Side-chain swaps in a minibinder against a Streptomyces AMP-binding enzyme domain

A binder for this site must cover nonpolar side chains on strands and helices while accommodating the charged groups among them, which are costly to strip of water without a partner. The target is an AMP-binding enzyme C-terminal domain-containing protein from Streptomyces, possibly one domain of it. All structures and binding changes here come from computation, not from laboratory measurement.

Target sequence: MYPAEVEAALSTHPKVRQAAVLGLSDPAWGEQVAAVINATDPADPPTAAGLHDHLHTDLAPYKAPRHWYLADAIPANAMGKIQKFVLRRHQ

Starting binder, 89 residues: SKKAEKIRKKIKKAIKKIFKENPDKKNKSVAELVAKKIRKIIKENTKPDDEELDGFLELVEIIVSSKRDNESLDFIMLLVKDFLEDTLN

Predicted complex (target, then binder):
């Protein structure tokens, strides 16, 4: 549930063309949520702080990704793998 | 499993070496080196599904292309652990 909800909220940000959210749960590392962001303008990408602030209006703060990565594109193979990484906590 | 852990350690050591040896290269160039090396290690030690491996490595390339810090390395290693658990099952 979290990845799709977070992706939808990120997609409303004017500097975000596409977002893919993934999460991993590990006994040693706990729950880790990351977002891959394709910026609307590569020369003026969103910042992690700006994206976090944007999510605050739509989501509970604890659901926000801790890891943020920029990508020129999100290839279909990478998108398929990302969709297999689902946090089990809130399905 | 001990096999998965041995492979993970080899991958982590290889990524750290590539980062250390290429401090002045662009992140995109380093990401390609990392993906190539990880692919070699995985194919030499397991029998991966090629499509799953390709998707996994594209995700690793995205992460490295974005940044090369300790946090990103830690997250890559979580992805590696997940991939190996799926592949060695």
């Amino acid at each position: 549930m979290y990845p799709a909800e977070v992706e939808a909220a990120l997609s409303t940000h004017p500097k975000v063309r596409q977002a893919a959210v993934l999460g991993l749960s590990d006994p040693a590392w706990g729950e880790q949520v990351a977002a891959v962001i394709n910026a609307t303008d590569p020369a003026d990408p969103p910042t992690a702080a700006g994206l976090h602030d944007h999510l605050h209006t739509d989501l509970a703060p604890y659901k926000a990704p801790r890891h943020w990565y920029l990508a020129d594109a999100i290839p279909a193979n990478a998108m398929g793998k990302i969709q297999k990484f689902v946090l089990r906590r809130h399905q | 499993s001990k096999k998965a852990e041995k492979i993970r350690k080899k991958i982590k050591k290889a990524i750290k070496k590539i980062f250390k040896e290429n401090p002045d290269k662009k992140n995109k160039s380093v990401a390609e080196l990392v993906a190539k090396k990880i692919r070699k290690i995985i194919k030499e030690n397991t029998k991966p599904d090629d499509e799953e491996l390709d998707g996994f490595l594209e995700l690793v390339e995205i992460i490295v292309s974005s940044k090369r810090d300790n946090e990103s390395l830690d997250f890559i290693m979580l992805l590696v652990k997940d991939f190996l658990e799926d592949t060695l099952n």

The binder initially lays helix 3 across target Y69, A71, I82 and F85, and helix 4 across target L24, D26, Q32 and H67. Swaps always refer to the binder. Each design is compared with its parent, the best design up to that point.

I63M ranks better and becomes the parent. Both side chains pack from helix 3 against target Y69, a strand residue, and binder S72 now gains a hydrogen bond to that tyrosine. Flexible, unbranched methionine may fit the ring more easily than isoleucine does.

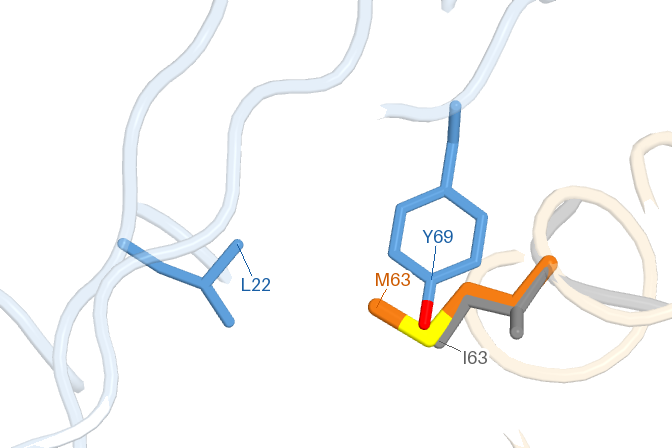
Close-up of I63M with target L22 and Y69, with the old side chain in gray, the new one in orange and target residues in blue. These views use one predicted model apiece and draw its polar contacts as dashes; the text counts only contacts that most of the models share.

G55W+E58F+L78K is strongly disfavored by the calculation, which finds no reliable bound arrangement. In the parent, helix 3 residue G55 grazes target N77, A78 and K81, while binder E58 hydrogen bonds to the backbone of target A78. Binder L78, on helix 4, rests against target D26, W29 and Q32. Added aromatic bulk or a charge replacing leucine could each be responsible.

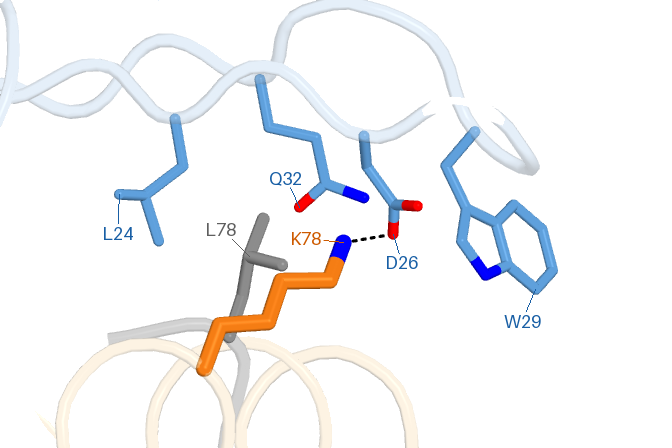
Close-up of L78K with target L24, D26, W29 and Q32.

K67E+L78Q ranks worse, so the parent stays. Binder K67, in the loop between helices 3 and 4, packs on target Y69 and hydrogen bonds to the backbone of target W68; glutamate keeps neither contact. The new glutamine hydrogen bonds to target D26 but gives up target W29 and Q32, and binder K81 loses its salt bridge to target D26. The added polar bond apparently does not cover these losses.

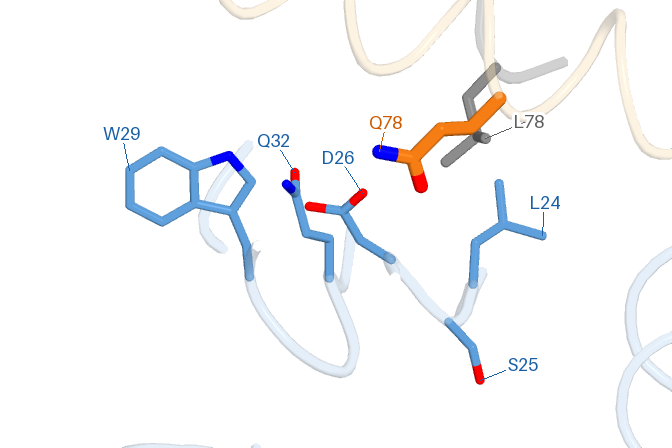
Close-up of L78Q with target L24, S25, D26, W29 and Q32.

M63W+L78V ranks far worse, with no dependable placement of the binder. Tryptophan may be too large for methionine's place against target Y69, and valine may be too short for leucine's contacts with target D26, W29 and Q32. The two effects cannot be separated.

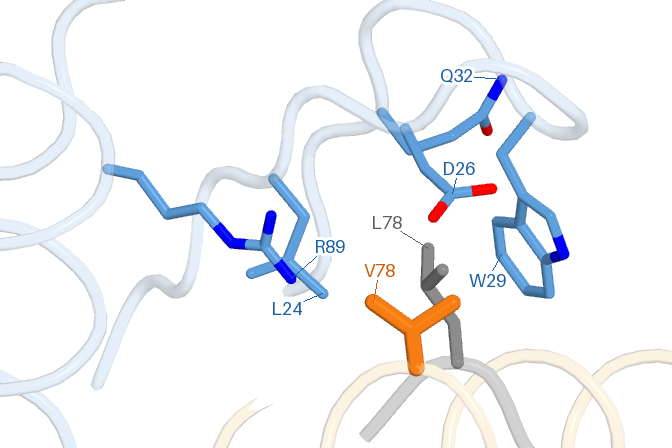
Close-up of L78V with target L24, D26, W29 and Q32.

For E71Q+S72F, both on helix 4, the calculation is strongly unfavorable. Position 71 only brushes target H67 before and after. Phenylalanine keeps serine's packing on target Y69 but cannot form its hydrogen bond. Binder I62 also leaves target V36 while binder F56 meets target K81, suggesting that the bulky ring may displace the helices.

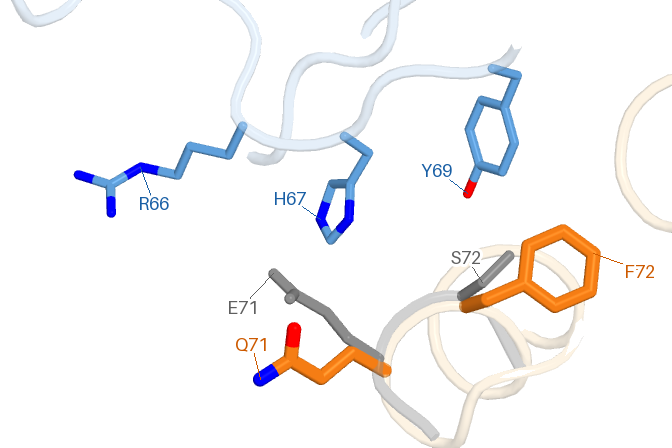
Close-up of S72F and E71Q with target R66, H67 and Y69.

T46V+S66N+F75M is favored and is carried forward. Loop position 46 has no persistent target contact in either form. On helix 3, N66 retains serine's hydrogen bond to the backbone of target L70 and adds packing on that residue. On helix 4, M75 keeps target Q32 and H67 but not phenylalanine's contacts with target L22, L24 and A34. Binder K67 and S72 lose their hydrogen bonds, while binder D54 reaches target N77 and binder L59 reaches target A78 and K81. Closer seating of helix 3 may explain the gain, though no single swap can be credited.

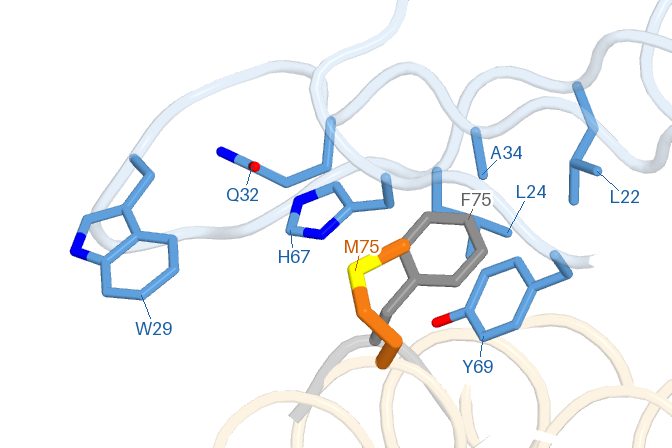
Close-up of F75M with target L22, L24, W29, Q32, A34, H67 and Y69.

F83Y leaves the ranking essentially unchanged and is not kept. Either ring on helix 4 only skims target K81, so the added hydroxyl seems to have little to engage.

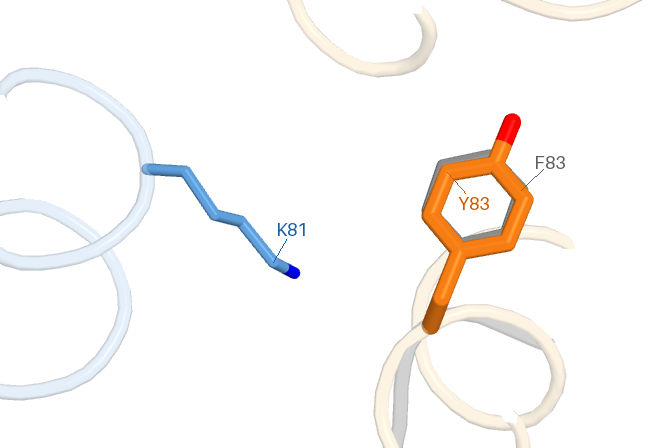
Close-up of F83Y with target K81.

L78G is disfavored by the calculation. Leucine in this parent packs against target L24, D26 and Q32, whereas glycine makes only marginal contact with target L24 and R89. Binder M75 picks up target L24 and binder S72 regains its bond to target Y69, but binder E52, D54 and E58 all lose contacts. This lone swap shows that leucine contributes, probably by filling space and perhaps by supporting helix 4, which glycine tends to loosen.

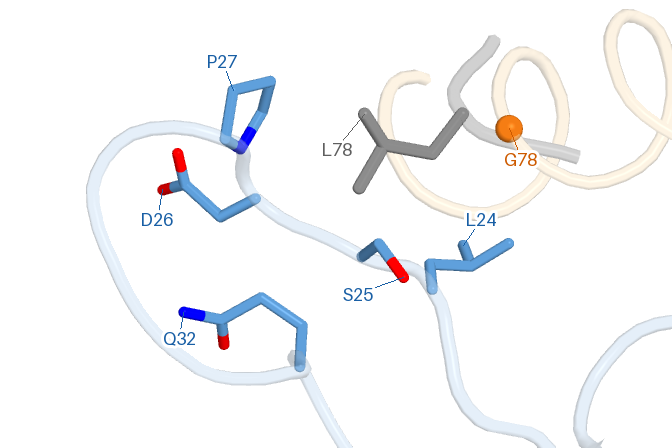
Close-up of L78G with target L24, S25, D26, P27 and Q32.

V34A+D74Y ranks better and supplies the next parent. Position 34, on helix 2, has no steady target contact before or after, nor does the parent's D74 on helix 4. Tyrosine there packs against target D26 and Q32 and hydrogen bonds to the former. Replacing an acid near a target acid with a neutral ring is the likelier source of the gain, although V34A could act through the fold.

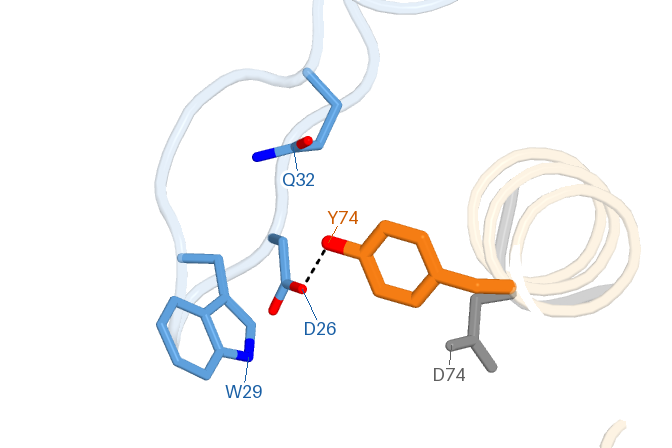
Close-up of D74Y with target D26, W29 and Q32.

The calculation strongly disfavors Y74Q+M75G. Glutamine touches target W29 in place of tyrosine's partners, target D26 and Q32. Glycine gives up methionine's packing on target Q32 and H67 and scarcely reaches target L24. Binder D54 and E58 lose contacts too, so thinning this face of helix 4 appears to unsettle helix 3 as well.

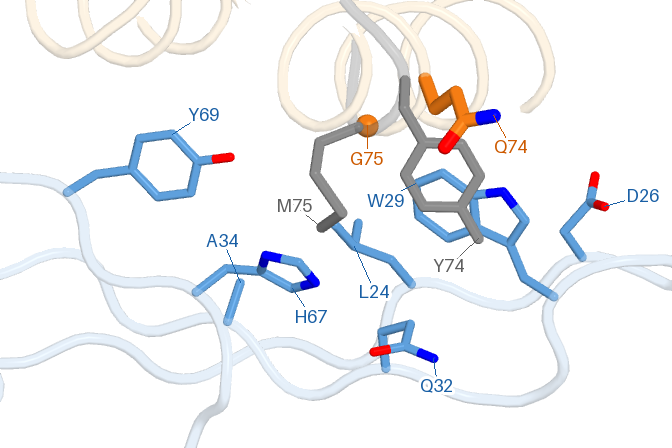
Close-up of M75G and Y74Q with target L24, D26, W29, Q32, A34, H67 and Y69.

L59D+D82N+F83N ranks much worse and yields no credible complex. In the parent, binder L59 sits against target A78, K81 and I82, binder D82 packs on target F85 and pairs with target R88, and binder F83 is peripheral. Aspartate would put a charge on a largely nonpolar contact, and neutral N82 cannot form the salt bridge. Either could matter, as could removing phenylalanine from the binder's fold.

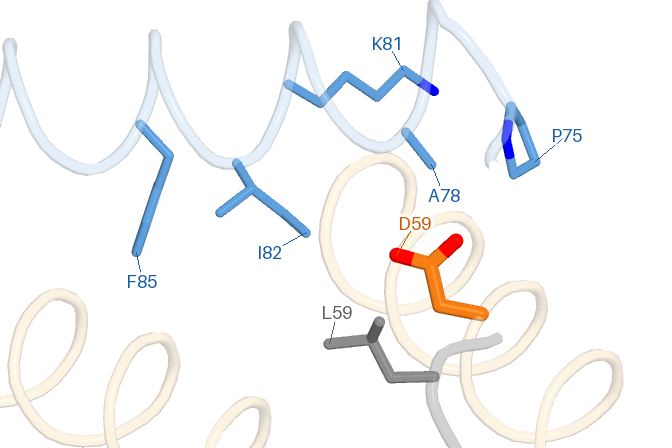
Close-up of L59D with target P75, A78, K81, I82 and F85.

E58W+E71R+Y74L ranks worse than the parent. Tryptophan spreads over target V36, A71, I74, P75 and A78 but lacks glutamate's backbone hydrogen bond. Arginine loses the hydrogen bond and packing that binder E71 makes with target H67, and leucine hardly reaches target D26, tyrosine's partner. Binder E52, D54 and L59 also shed contacts. Broader packing at one position evidently does not offset the other changes.

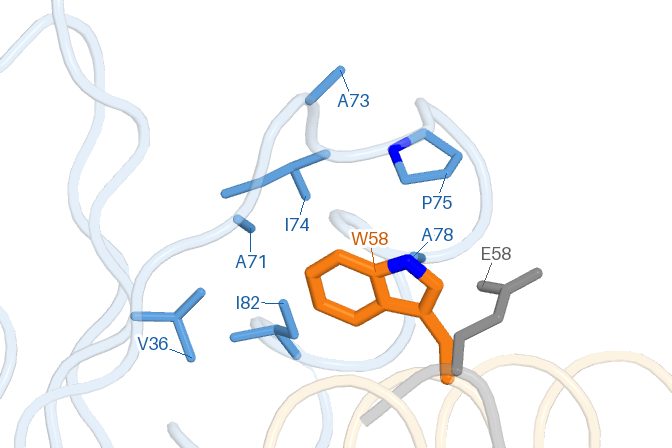
Close-up of E58W with target V36, A71, A73, I74, P75, A78 and I82.

E52D+S72N is favored by the calculation and replaces the parent. On helix 3, the shorter acid keeps its salt bridge to target K84 and releases target K81, which now pairs with binder D86. Serine has no steady contact in the parent, whereas N72 packs on and hydrogen bonds to target Y69. Binder E71 loses its hydrogen bond to target H67, and binder Y74 leaves target Q32. Giving each lysine its own acid and engaging the tyrosine are both plausible contributions.

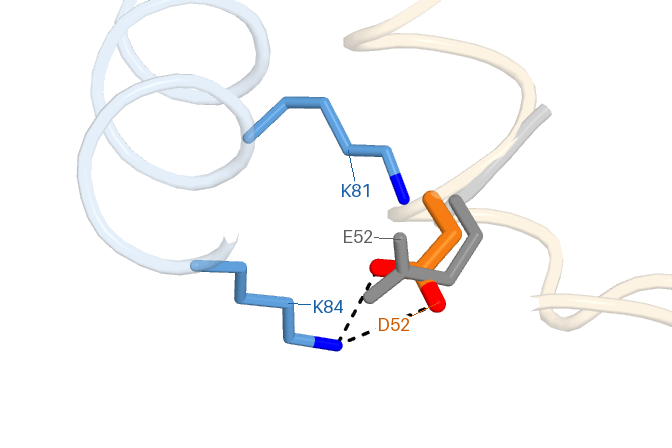
Close-up of E52D with target K81 and K84.

E71K+L79E ranks far worse. Lysine abandons the packing of binder E71 on target H67. On helix 4, binder L79 bridges target L24 and F85, while glutamate keeps only the former and brings a charge to this hydrophobic patch, probably at a desolvation cost. Binder D52, D54 and E58 also lose contacts, although binder L59 gains target L22.

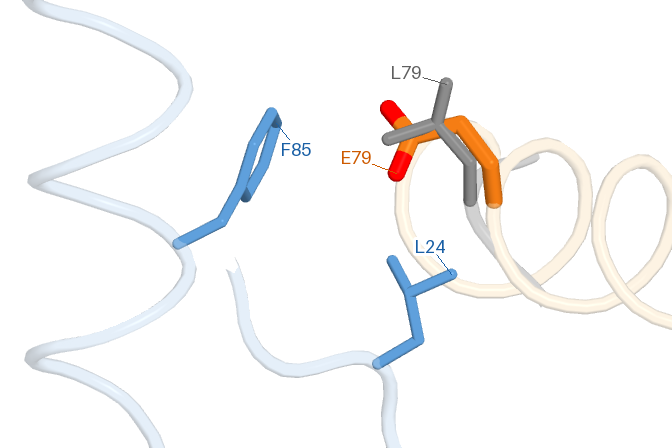
Close-up of L79E with target L24 and F85.

D52E+Y74F+D82E ranks about level with the parent and is not retained. Position 52 switches its salt bridge from target K84 to K81. Phenylalanine loses the hydrogen bond to target D26 but packs on target D26, W29 and Q32, suggesting that the ring matters more than the hydroxyl. Position 82 exchanges target S25, F85 and R88 for target V86, R89 and H90, again with a salt bridge. These and other contact shifts seem to balance.

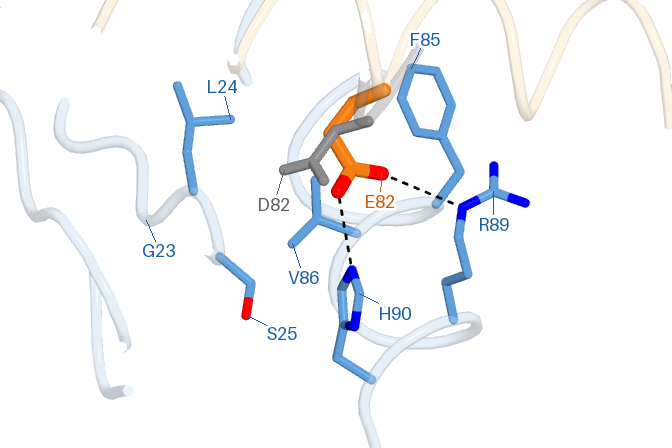
Close-up of D82E with target G23, L24, S25, F85, V86, R89 and H90.

The calculation is roughly indifferent to E58G+E85R, and the parent stands. Glycine loses glutamate's packing on target P75 and its hydrogen bond to the backbone of target A78. Position 85, on helix 4, goes from grazing target R88 to grazing target S25. The contacts do not explain the lack of a penalty, but binder E58 appears dispensable here.

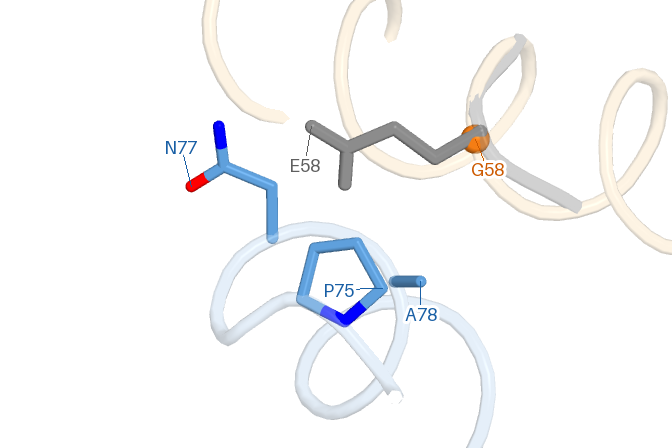
Close-up of E58G with target P75, N77 and A78.

The best design overall carries V34A+T46V+E52D+I63M+S66N+S72N+D74Y+F75M. It ranks far better than the start, and its interface is predicted with confidence.

Final binder: SKKAEKIRKKIKKAIKKIFKENPDKKNKSVAELAAKKIRKIIKENVKPDDEDLDGFLELVEIMVSNKRDNENLYMIMLLVKDFLEDTLN

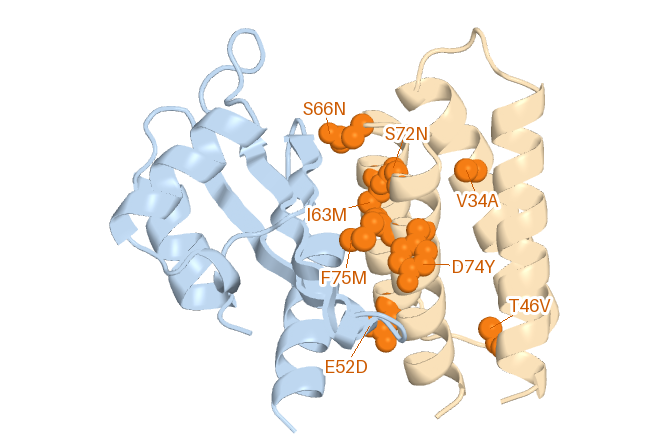
The final complex, with the target in pale blue, the binder in pale orange and side chains that differ from the start as orange spheres.

The predictions favor a nonpolar center on binder helices 3 and 4: L59 against target A78 and I82, I62 against target V36 and A71, M63 against target Y69, M75 against target Q32 and H67, L78 against target L24, D26 and Q32, and L79 between target L24 and F85. Only M63 and L78 are supported by isolated swaps. Around this center, the preferred designs have an aromatic ring at binder position 74 beside target D26, and compact hydrogen-bonding side chains at 66 and 72 facing the target L70 backbone and Y69. Binder acids at 52, 82 and 86 pair with target K84, R88 and K81, while positions 58, 83 and 85 appear more tolerant.

The predictions argue against shortening binder L78 or making it polar. Less certainly, because the swaps came in groups, they disfavor acids at binder positions 59, 67 and 79, positive charge at 71, glycine at 75, nonaromatic replacements for Y74, and large rings at 55, 58, 63 and 72.